Biochemist: Our target is a putative phage repressor from Hyphomicrobiales: MELEDVLTRIESRLAVVGLSAHAASLAARKPDAIRNLKRAVKSGDRRGVTTETLTALAPVLKTTAAWLLEGVGDPTPGNRVHVVGRIGAGAEIFPEFEQTPPEGLYEIEVPFPIATDAIAFQVEGDSMWPRYDPGDVIICWREGADAEEVVGWEAAVRTADGKRYLKRIQRGAKAGTFDLESHNAAPIRSVKIEWAAAIQGVVRAGQWRRR

The starting design is a 75-residue minibinder: MEYYYVPSKEEVRKLVKEYTELSKKYGIDKNYLFLFLDAASVILDSDTPEESAYYAYYALMPLKRRLKREVRKKQ

In silico complex, binder last:
Amino acid sequence: MELEDVLTRIESRLAVVGLSAHAASLAARKPDAIRNLKRAVKSGDRRGVTTETLTALAPVLKTTAAWLLEGVGDPTPGNRVHVVGRIGAGAEIFPEFEQTPPEGLYEIEVPFPIATDAIAFQVEGDSMWPRYDPGDVIICWREGADAEEVVGWEAAVRTADGKRYLKRIQRGAKAGTFDLESHNAAPIRSVKIEWAAAIQGVVRAGQWRRR
Amino acid sequence: MEYYYVPSKEEVRKLVKEYTELSKKYGIDKNYLFLFLDAASVILDSDTPEESAYYAYYALMPLKRRLKREVRKKQ
């Protein structure tokens, strides 16, 4: 973490949001944080700013902690995400018929910021009612997670046979396998999972606009 | 509307402190830290709707499990 670079990014965001360093620091409940960082940069003192302070400043500055810390990603999170396919609450998705361009199937605009490299899926089926309805869009990290990390939770998964499911994930009877549980349907047992992700957000039908 | 658990902002700040300390101590991939911090920032933003904060918190749990697993690998 280069303190000069962090300070430069903070100062550019102060200008964008129209706040003084003092006002932004107070709004983040970190009084004197930006002034102390300025002092540290000027003096060469390595006691700069903590990750906790940057995480608190990020929403005040309408940006991300990753941008403030390392300059990674877009400094101003957008409200657009690519829908890269459909996901079945019990229906099969045939990936060989989903010829996905680099941009995904289509892009949507949502009523809140998307802060990370995200992808979206349009929900099909109703076996996970009442949490997910057909026409809802779920938002996930593009990178995803290991299947073990989402055990016990509802998650988006792609099974080894290429199908996409929105289900509660449980460990299967055999190591390396998982059971996919529904609220309103029989579980799908003993699947191998190639990709999994926690649901970072849900946009209900009527709350998003196709672009 | 379903009931949504959303942690207090103080709980989230405590989790950020804990996760950051462990990630630095064990040299965990910064990409996982950034994902965690981004989710935490969503919850800390006072303008975030309750449902969005719920899903942001829901996403923190796999990242905590990933941290625990990575820590065990290095012990």

How does it sit?

Structural biologist: Binder helices 1 and 2 lie against the target around Thr51, Thr55 and Ala66. Helix 3 covers the target's Tyr132, Trp141 and Trp153 and brings arginines up to its Asp146 and Glu149. Every structure and outcome here is a prediction, with no measurement behind it.

Biochemist: Binder Tyr58 rests against target Trp153. Which way does Tyr58Gln shift affinity?

Structural biologist: Upward, by prediction, so this becomes the template, the best design so far and the basis for further replacements. Gln58 still touches Trp153, while binder Tyr54 loses a hydrogen bond to target Arg131. The contacts don't explain the gain.

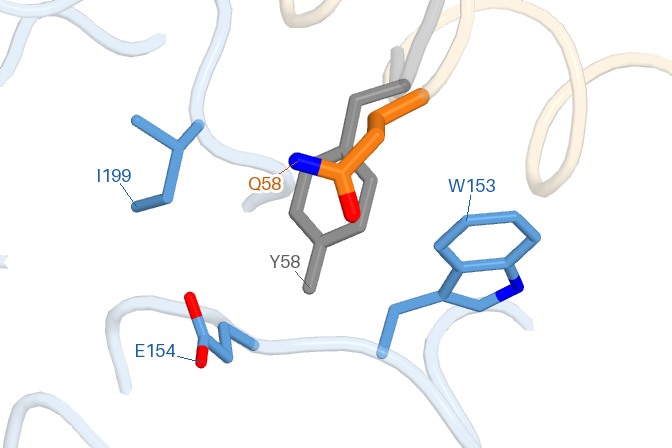
Tyr58Gln near target Trp153, Glu154 and Ile199, with the old side chain gray, the new one orange and target residues blue. Each close-up shows one of several predicted models, with close polar atoms joined by dashes; the text goes by what most predictions agree on, which may be fewer bonds.

Biochemist: Leu35, in binder helix 2, touches target Thr116 and Trp141. Does Leu35Met improve on the template?

Structural biologist: Yes, predicted affinity is better, and Met35 is carried forward. It keeps Trp141 and reaches target Glu143, perhaps because a flexible, unbranched chain fits better beside the ring.

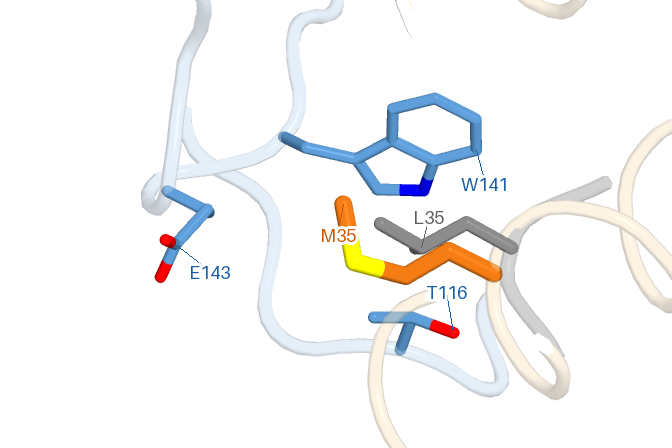
Leu35Met beside target Thr116, Trp141 and Glu143.

Biochemist: Binder Tyr3 grazes target Arg131, while Ser41 and Arg65 hydrogen-bond to the target backbone, the former at Thr55, the latter at Glu149 and Val151. How does a design with Tyr3Trp, Ser41Ile and Arg65His compare?

Structural biologist: It probably falls far short of the template. The binder sits differently, with Trp3 on target Pro111 and Phe112, and neither Ile41 nor His65 holds a contact. Losing the backbone bonds may be responsible, though no replacement is isolated.

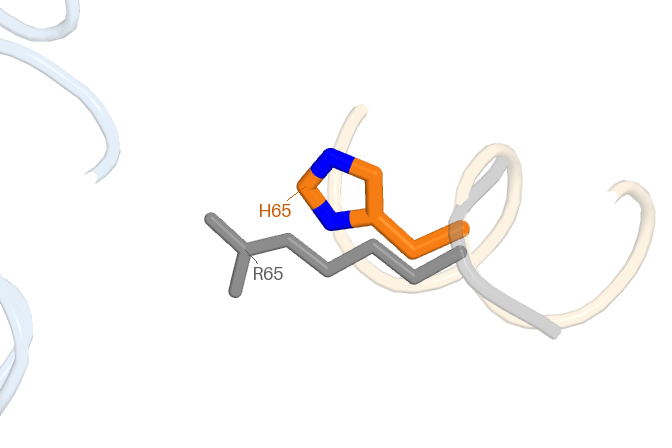
Arg65His, with the template overlaid on the variant's pose.

Biochemist: Binder Tyr3 and Lys24 only brush target Arg131 and Thr51, and Met35 lies against target Trp141 and Glu143. Where do Tyr3Trp, Lys24Tyr and Met35Tyr take affinity?

Structural biologist: Likely far downward. In a different pose, Trp3 again meets target Pro111 and Phe112, Tyr24 has no stable partner, and Tyr35 bonds to the target backbone at Arg46 and Val49. A ring may be too bulky for methionine's site, but the other replacements could contribute.

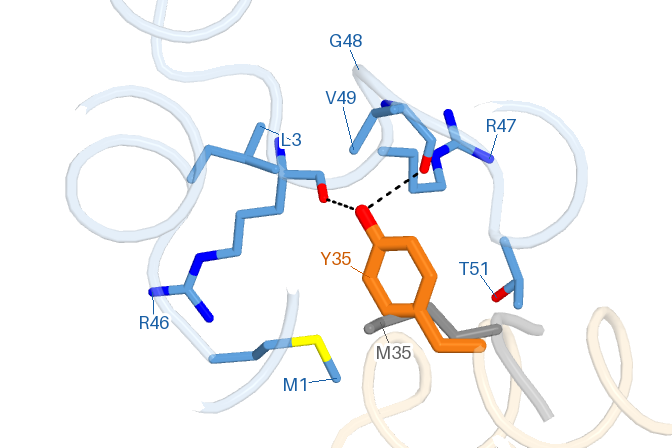
Met35Tyr near target Met1, Arg46 and Val49, with the template overlaid on the variant's pose.

Biochemist: Binder Arg13 pairs with target Glu52 but lies near the like-charged Lys30. Leu37 touches target Thr51 and Ala65, and Asp38 hydrogen-bonds to target Thr116. Do Arg13Glu, Leu37Val and Asp38Pro give better affinity?

Structural biologist: No, much poorer affinity is expected. Glu13 bonds to Thr51 but sits near acidic Glu52, Val37 touches target Ala65, Ala66 and Leu69, and Pro38 meets Ala66. Proline gives up the Thr116 bond and may distort helix 2.

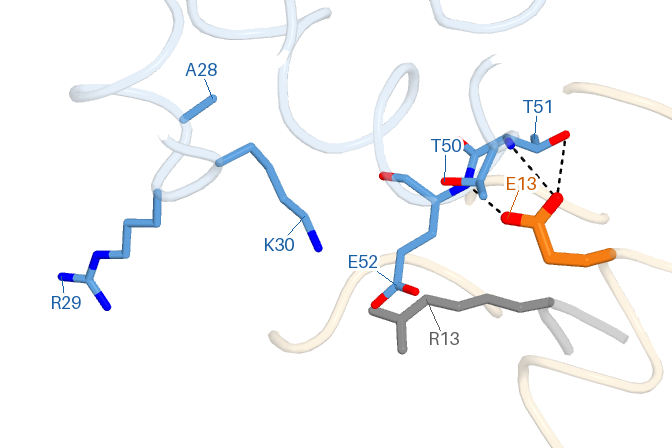
Arg13Glu among target Lys30, Thr50, Thr51 and Glu52.

Biochemist: Tyr55, in binder helix 3, hydrogen-bonds to target Tyr132 and lies along Ile199 to Val202. How does Tyr55Phe fare?

Structural biologist: It probably matches the template, which keeps tyrosine. Phe55 retains most of the packing without the hydrogen bond, suggesting that the hydroxyl adds little.

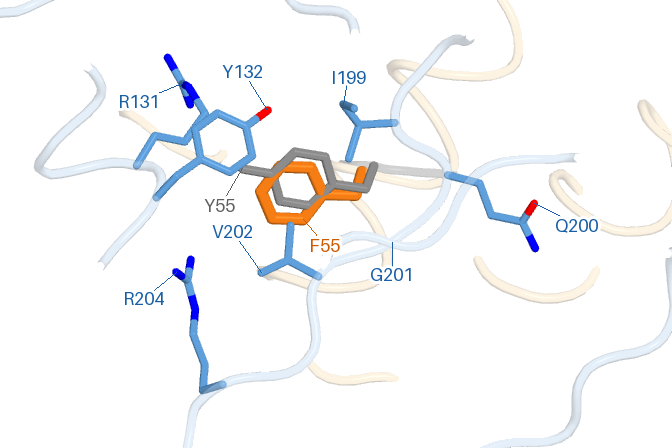
Tyr55Phe beside target Tyr132, Ile199 and Val202.

Biochemist: Back to binder Arg13, between target Lys30 and Glu52. Which way does Arg13Glu alone move affinity?

Structural biologist: Steeply downward, in the prediction. The binder adopts another pose, where Glu13 has no lasting contact. Turning a salt bridge with Glu52 into a repulsion plausibly unsettles helix 1 in this template.

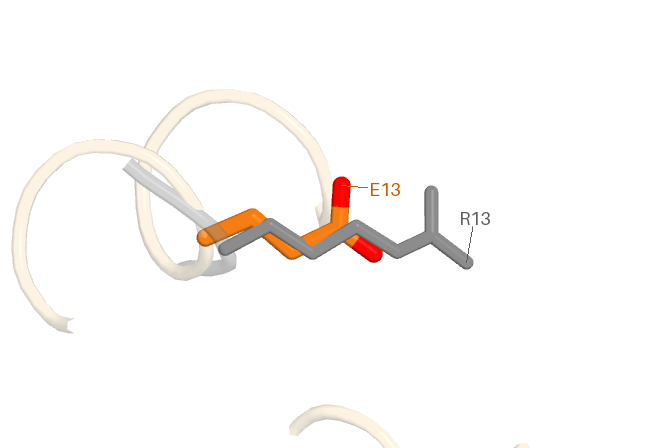
Arg13Glu, with the template overlaid on the variant's pose.

Biochemist: Binder Phe34 covers target Ala66, Glu70 and Val72, Tyr55 sits against target Tyr132, and Met61 against target Trp153. Do Phe34Trp, Tyr55Met and Met61Gly improve affinity?

Structural biologist: No, computed affinity is poorer. The pose shifts, Trp34 moves toward target Ala115 and Trp141, Met55 keeps Tyr132 but covers less of the neighboring strand, and Gly61 hardly reaches Trp153. Lost packing and glycine's weak helix preference may both matter.

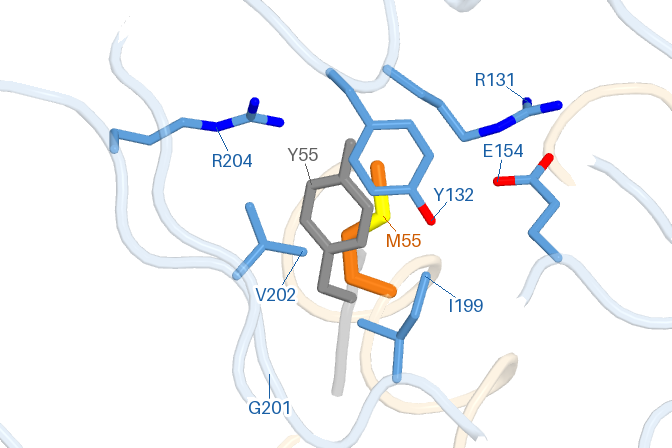
Tyr55Met near target Arg131, Tyr132 and Val202.

Biochemist: Arg69, late in binder helix 3, forms salt bridges with target Asp146 and Glu149. What is the effect of Arg69Tyr?

Structural biologist: The design probably underperforms the template by a wide margin. Tyr69 finds no steady partner, so this acidic patch appears to need a positive charge that a neutral ring cannot supply.

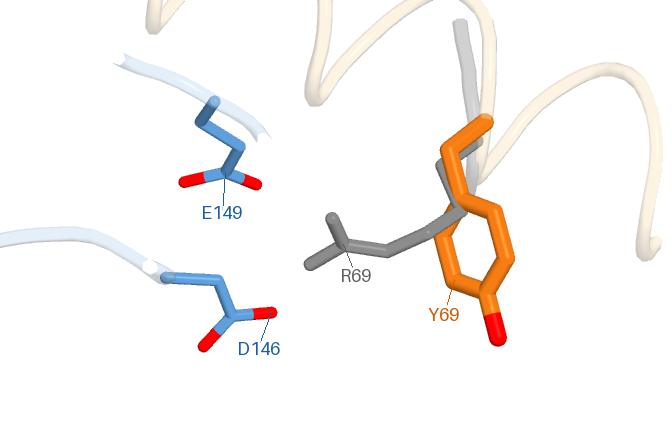
Arg69Tyr with target Asp146 and Glu149.

Biochemist: And which direction for Phe34Lys, replacing the binder's ring over target Ala66, Glu70 and Val72?

Structural biologist: Affinity likely drops. Lys34 keeps Val72 and forms a salt bridge with target Asp117, but helix 1 loses contacts with target Thr51 and Glu52. The new charge pair apparently cannot repay the lost packing.

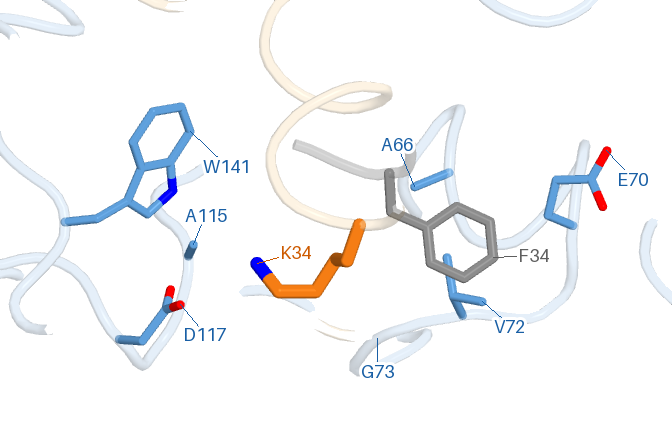
Phe34Lys among target Ala66, Glu70, Val72 and Asp117.

Biochemist: Binder Arg13 pairs with target Glu52, Leu44 touches target Thr55 and Ala56, and loop residue Asp45 meets target Pro59. Do Arg13Glu, Leu44Ile and Asp45Tyr together give better affinity?

Structural biologist: Yes, modelled affinity improves, and all three enter the template. Glu13 now forms a salt bridge with target Lys30, Ile44 rests on Ala56, and Tyr45 covers Pro59 and target Val60. Since Arg13Glu alone fares badly, the other replacements may seat the binder so that glutamate can reach Lys30. Their individual shares are unknown.

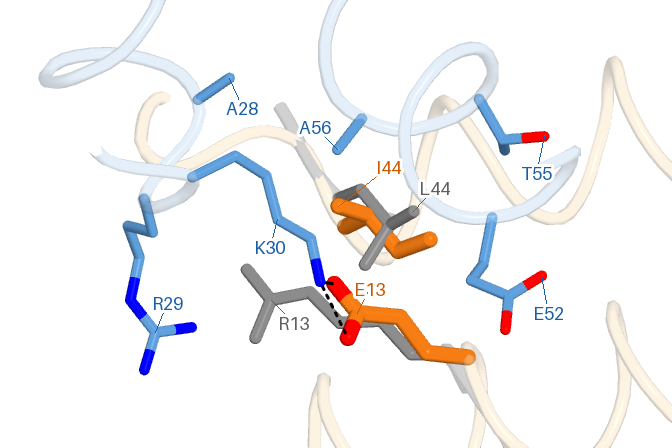
Arg13Glu and Leu44Ile with target Lys30, Glu52, Thr55 and Ala56.

Biochemist: Pro62, within binder helix 3, nestles against target Glu149 and Val150. How does Pro62Ile compare?

Structural biologist: It probably trails the new template. Ile62 keeps Glu149 but trades Val150 for target Trp153 and Ala198, and binder Tyr45 loses target Val60. Although proline usually disrupts helices, its compact shape or a bend it imposes may suit this surface.

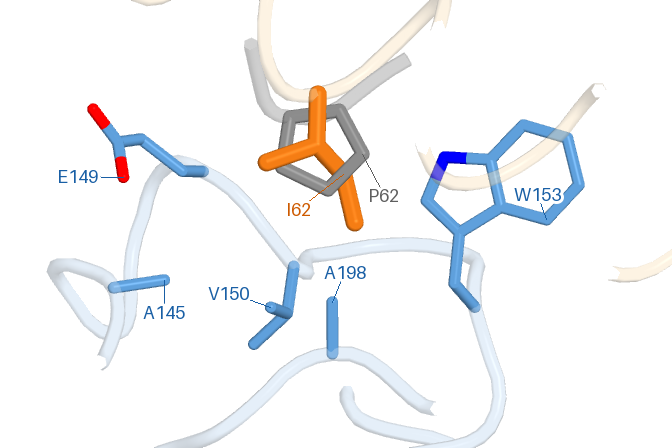
Pro62Ile near target Glu149, Val150, Trp153 and Ala198.

Biochemist: Binder Ser41 and Gln58 bond to the target backbone at Thr55 and Glu154, respectively, and Tyr55 to target Tyr132. Where does affinity go with Ser41Glu, Tyr55Ile and Gln58Glu?

Structural biologist: Likely sharply down. No reliable pose emerges, so the new contacts are unknown. Burying acidic groups while removing an aromatic ring could be costly.

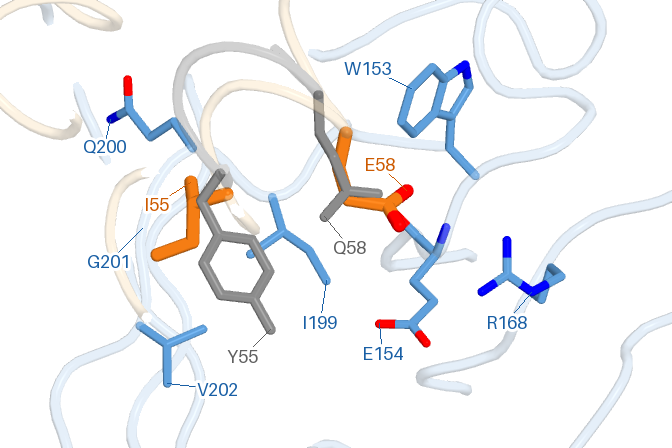
Tyr55Ile and Gln58Glu, overlaid on the template's pose, near target Trp153, Glu154 and Val202.

Biochemist: Binder Glu10 and Glu13 pair with target Arg29 and Lys30, and Met61 touches target Trp153. Do Glu10Asp, Glu13Tyr and Met61Tyr help?

Structural biologist: No, predicted affinity is far poorer, and the binder cannot be placed with confidence. Shortening one acid and removing the other might undo both salt bridges, but that is conjecture.

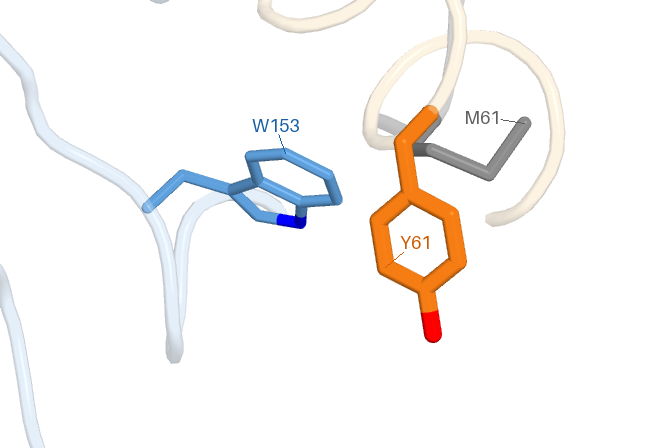
Met61Tyr, overlaid on the template's pose, beside target Trp153.

Biochemist: Binder Glu2 has no regular partner, Met35 touches target Trp141, and Glu51 pairs with target Arg204. How do you rate Glu2Tyr, Met35Leu and Glu51Ile?

Structural biologist: Probably far below the template. Tyr2 stays unengaged, Leu35 still meets Trp141, and Ile51 loses hold of the target. The missing salt bridge is a plausible cause, alongside the reversal of the earlier methionine gain.

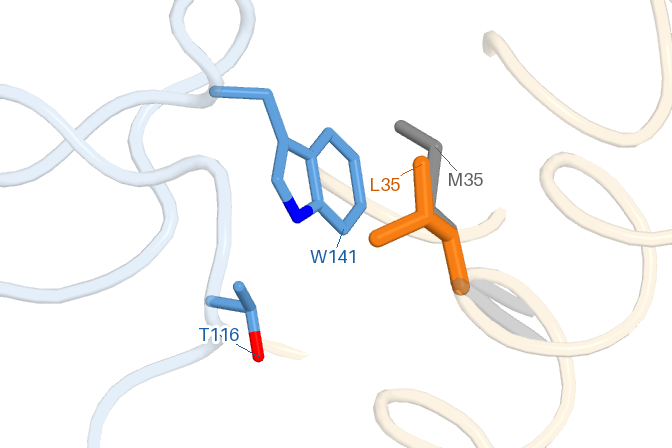
Met35Leu beside target Thr116 and Trp141.

Biochemist: Binder Leu37 lies on target Thr51 and Ala65, Asp38 bonds to target Thr116, and Met61 meets target Trp153. Which way with Leu37Arg, Asp38Met and Met61Arg?

Structural biologist: Affinity is expected to fall a long way, with no trustworthy pose to inspect. Long, charged arginines may fit poorly where nonpolar chains sit, and methionine cannot reproduce aspartate's hydrogen bond.

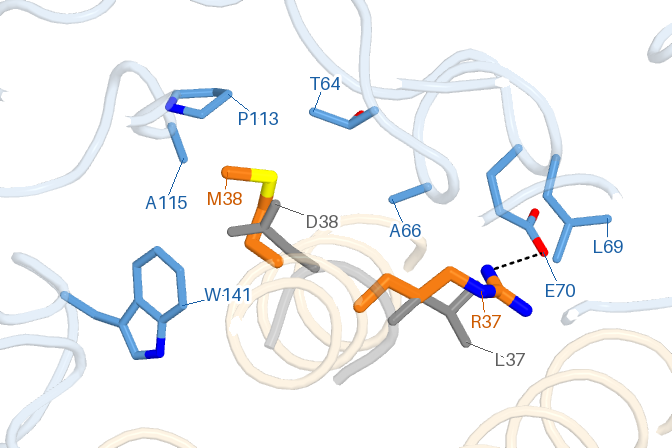
Leu37Arg and Asp38Met with target Ala66, Leu69, Ala115 and Trp141.

Biochemist: Does Phe34Ser improve on the binder's phenylalanine against target Ala66, Glu70 and Val72?

Structural biologist: No, computed affinity is much poorer. Ser34 keeps Val72 and bonds to target Thr116, while binder Glu13 loses its salt bridge to target Lys30. Serine seems too small to fill the site and hold the helices in position.

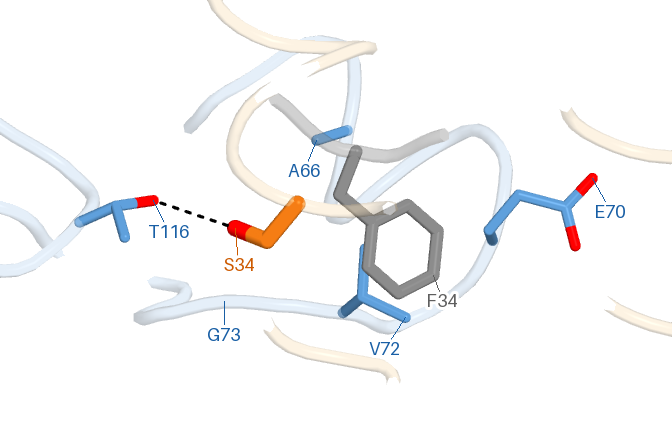
Phe34Ser among target Ala66, Glu70, Val72 and Thr116.

Biochemist: Binder Met35 rests on target Trp141. How does Met35Trp measure up?

Structural biologist: It probably does far worse than the template, and its placement is uncertain. A large, rigid ring may not fit where methionine can bend.

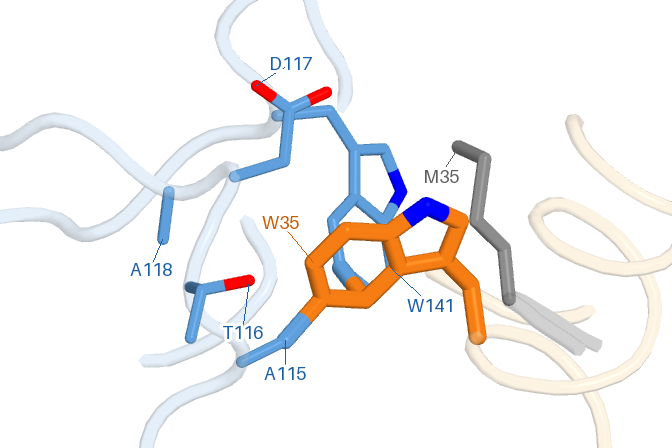
Met35Trp near target Ala115, Thr116 and Trp141.

Biochemist: Which design comes out best overall?

Structural biologist: The one carrying Arg13Glu, Leu35Met, Leu44Ile, Asp45Tyr and Tyr58Gln. It is predicted to bind far better than the start, with a confidently modelled interface.

Its sequence is: MEYYYVPSKEEVEKLVKEYTELSKKYGIDKNYLFMFLDAASVIIYSDTPEESAYYAYQALMPLKRRLKREVRKKQ

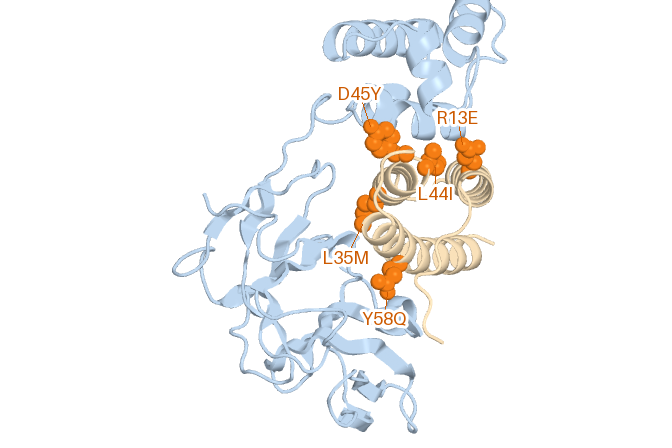
The final complex, with the target pale blue, the binder pale orange and side chains that differ from the start as orange spheres.

Biochemist: So what does this target want from a binder?

Structural biologist: In binder helix 2, the predictions favor phenylalanine at 34 over target Ala66 and Val72, and flexible methionine at 35 beside target Trp141. In helix 3, they favor tyrosine or phenylalanine at 55, glutamine at 58, proline at 62 and positively charged Arg69 facing target Asp146 and Glu149. Binder Glu13 is favored in the company of Ile44 and Tyr45, but not alone.

They argue against a small or charged residue at 34, a bulky ring at 35 and losing the charge at 69. Binder Leu37, Asp38, Ser41, Glu51, Met61 and Arg65 also look worth keeping for their packing and polar bonds, though that evidence comes only from combined replacements.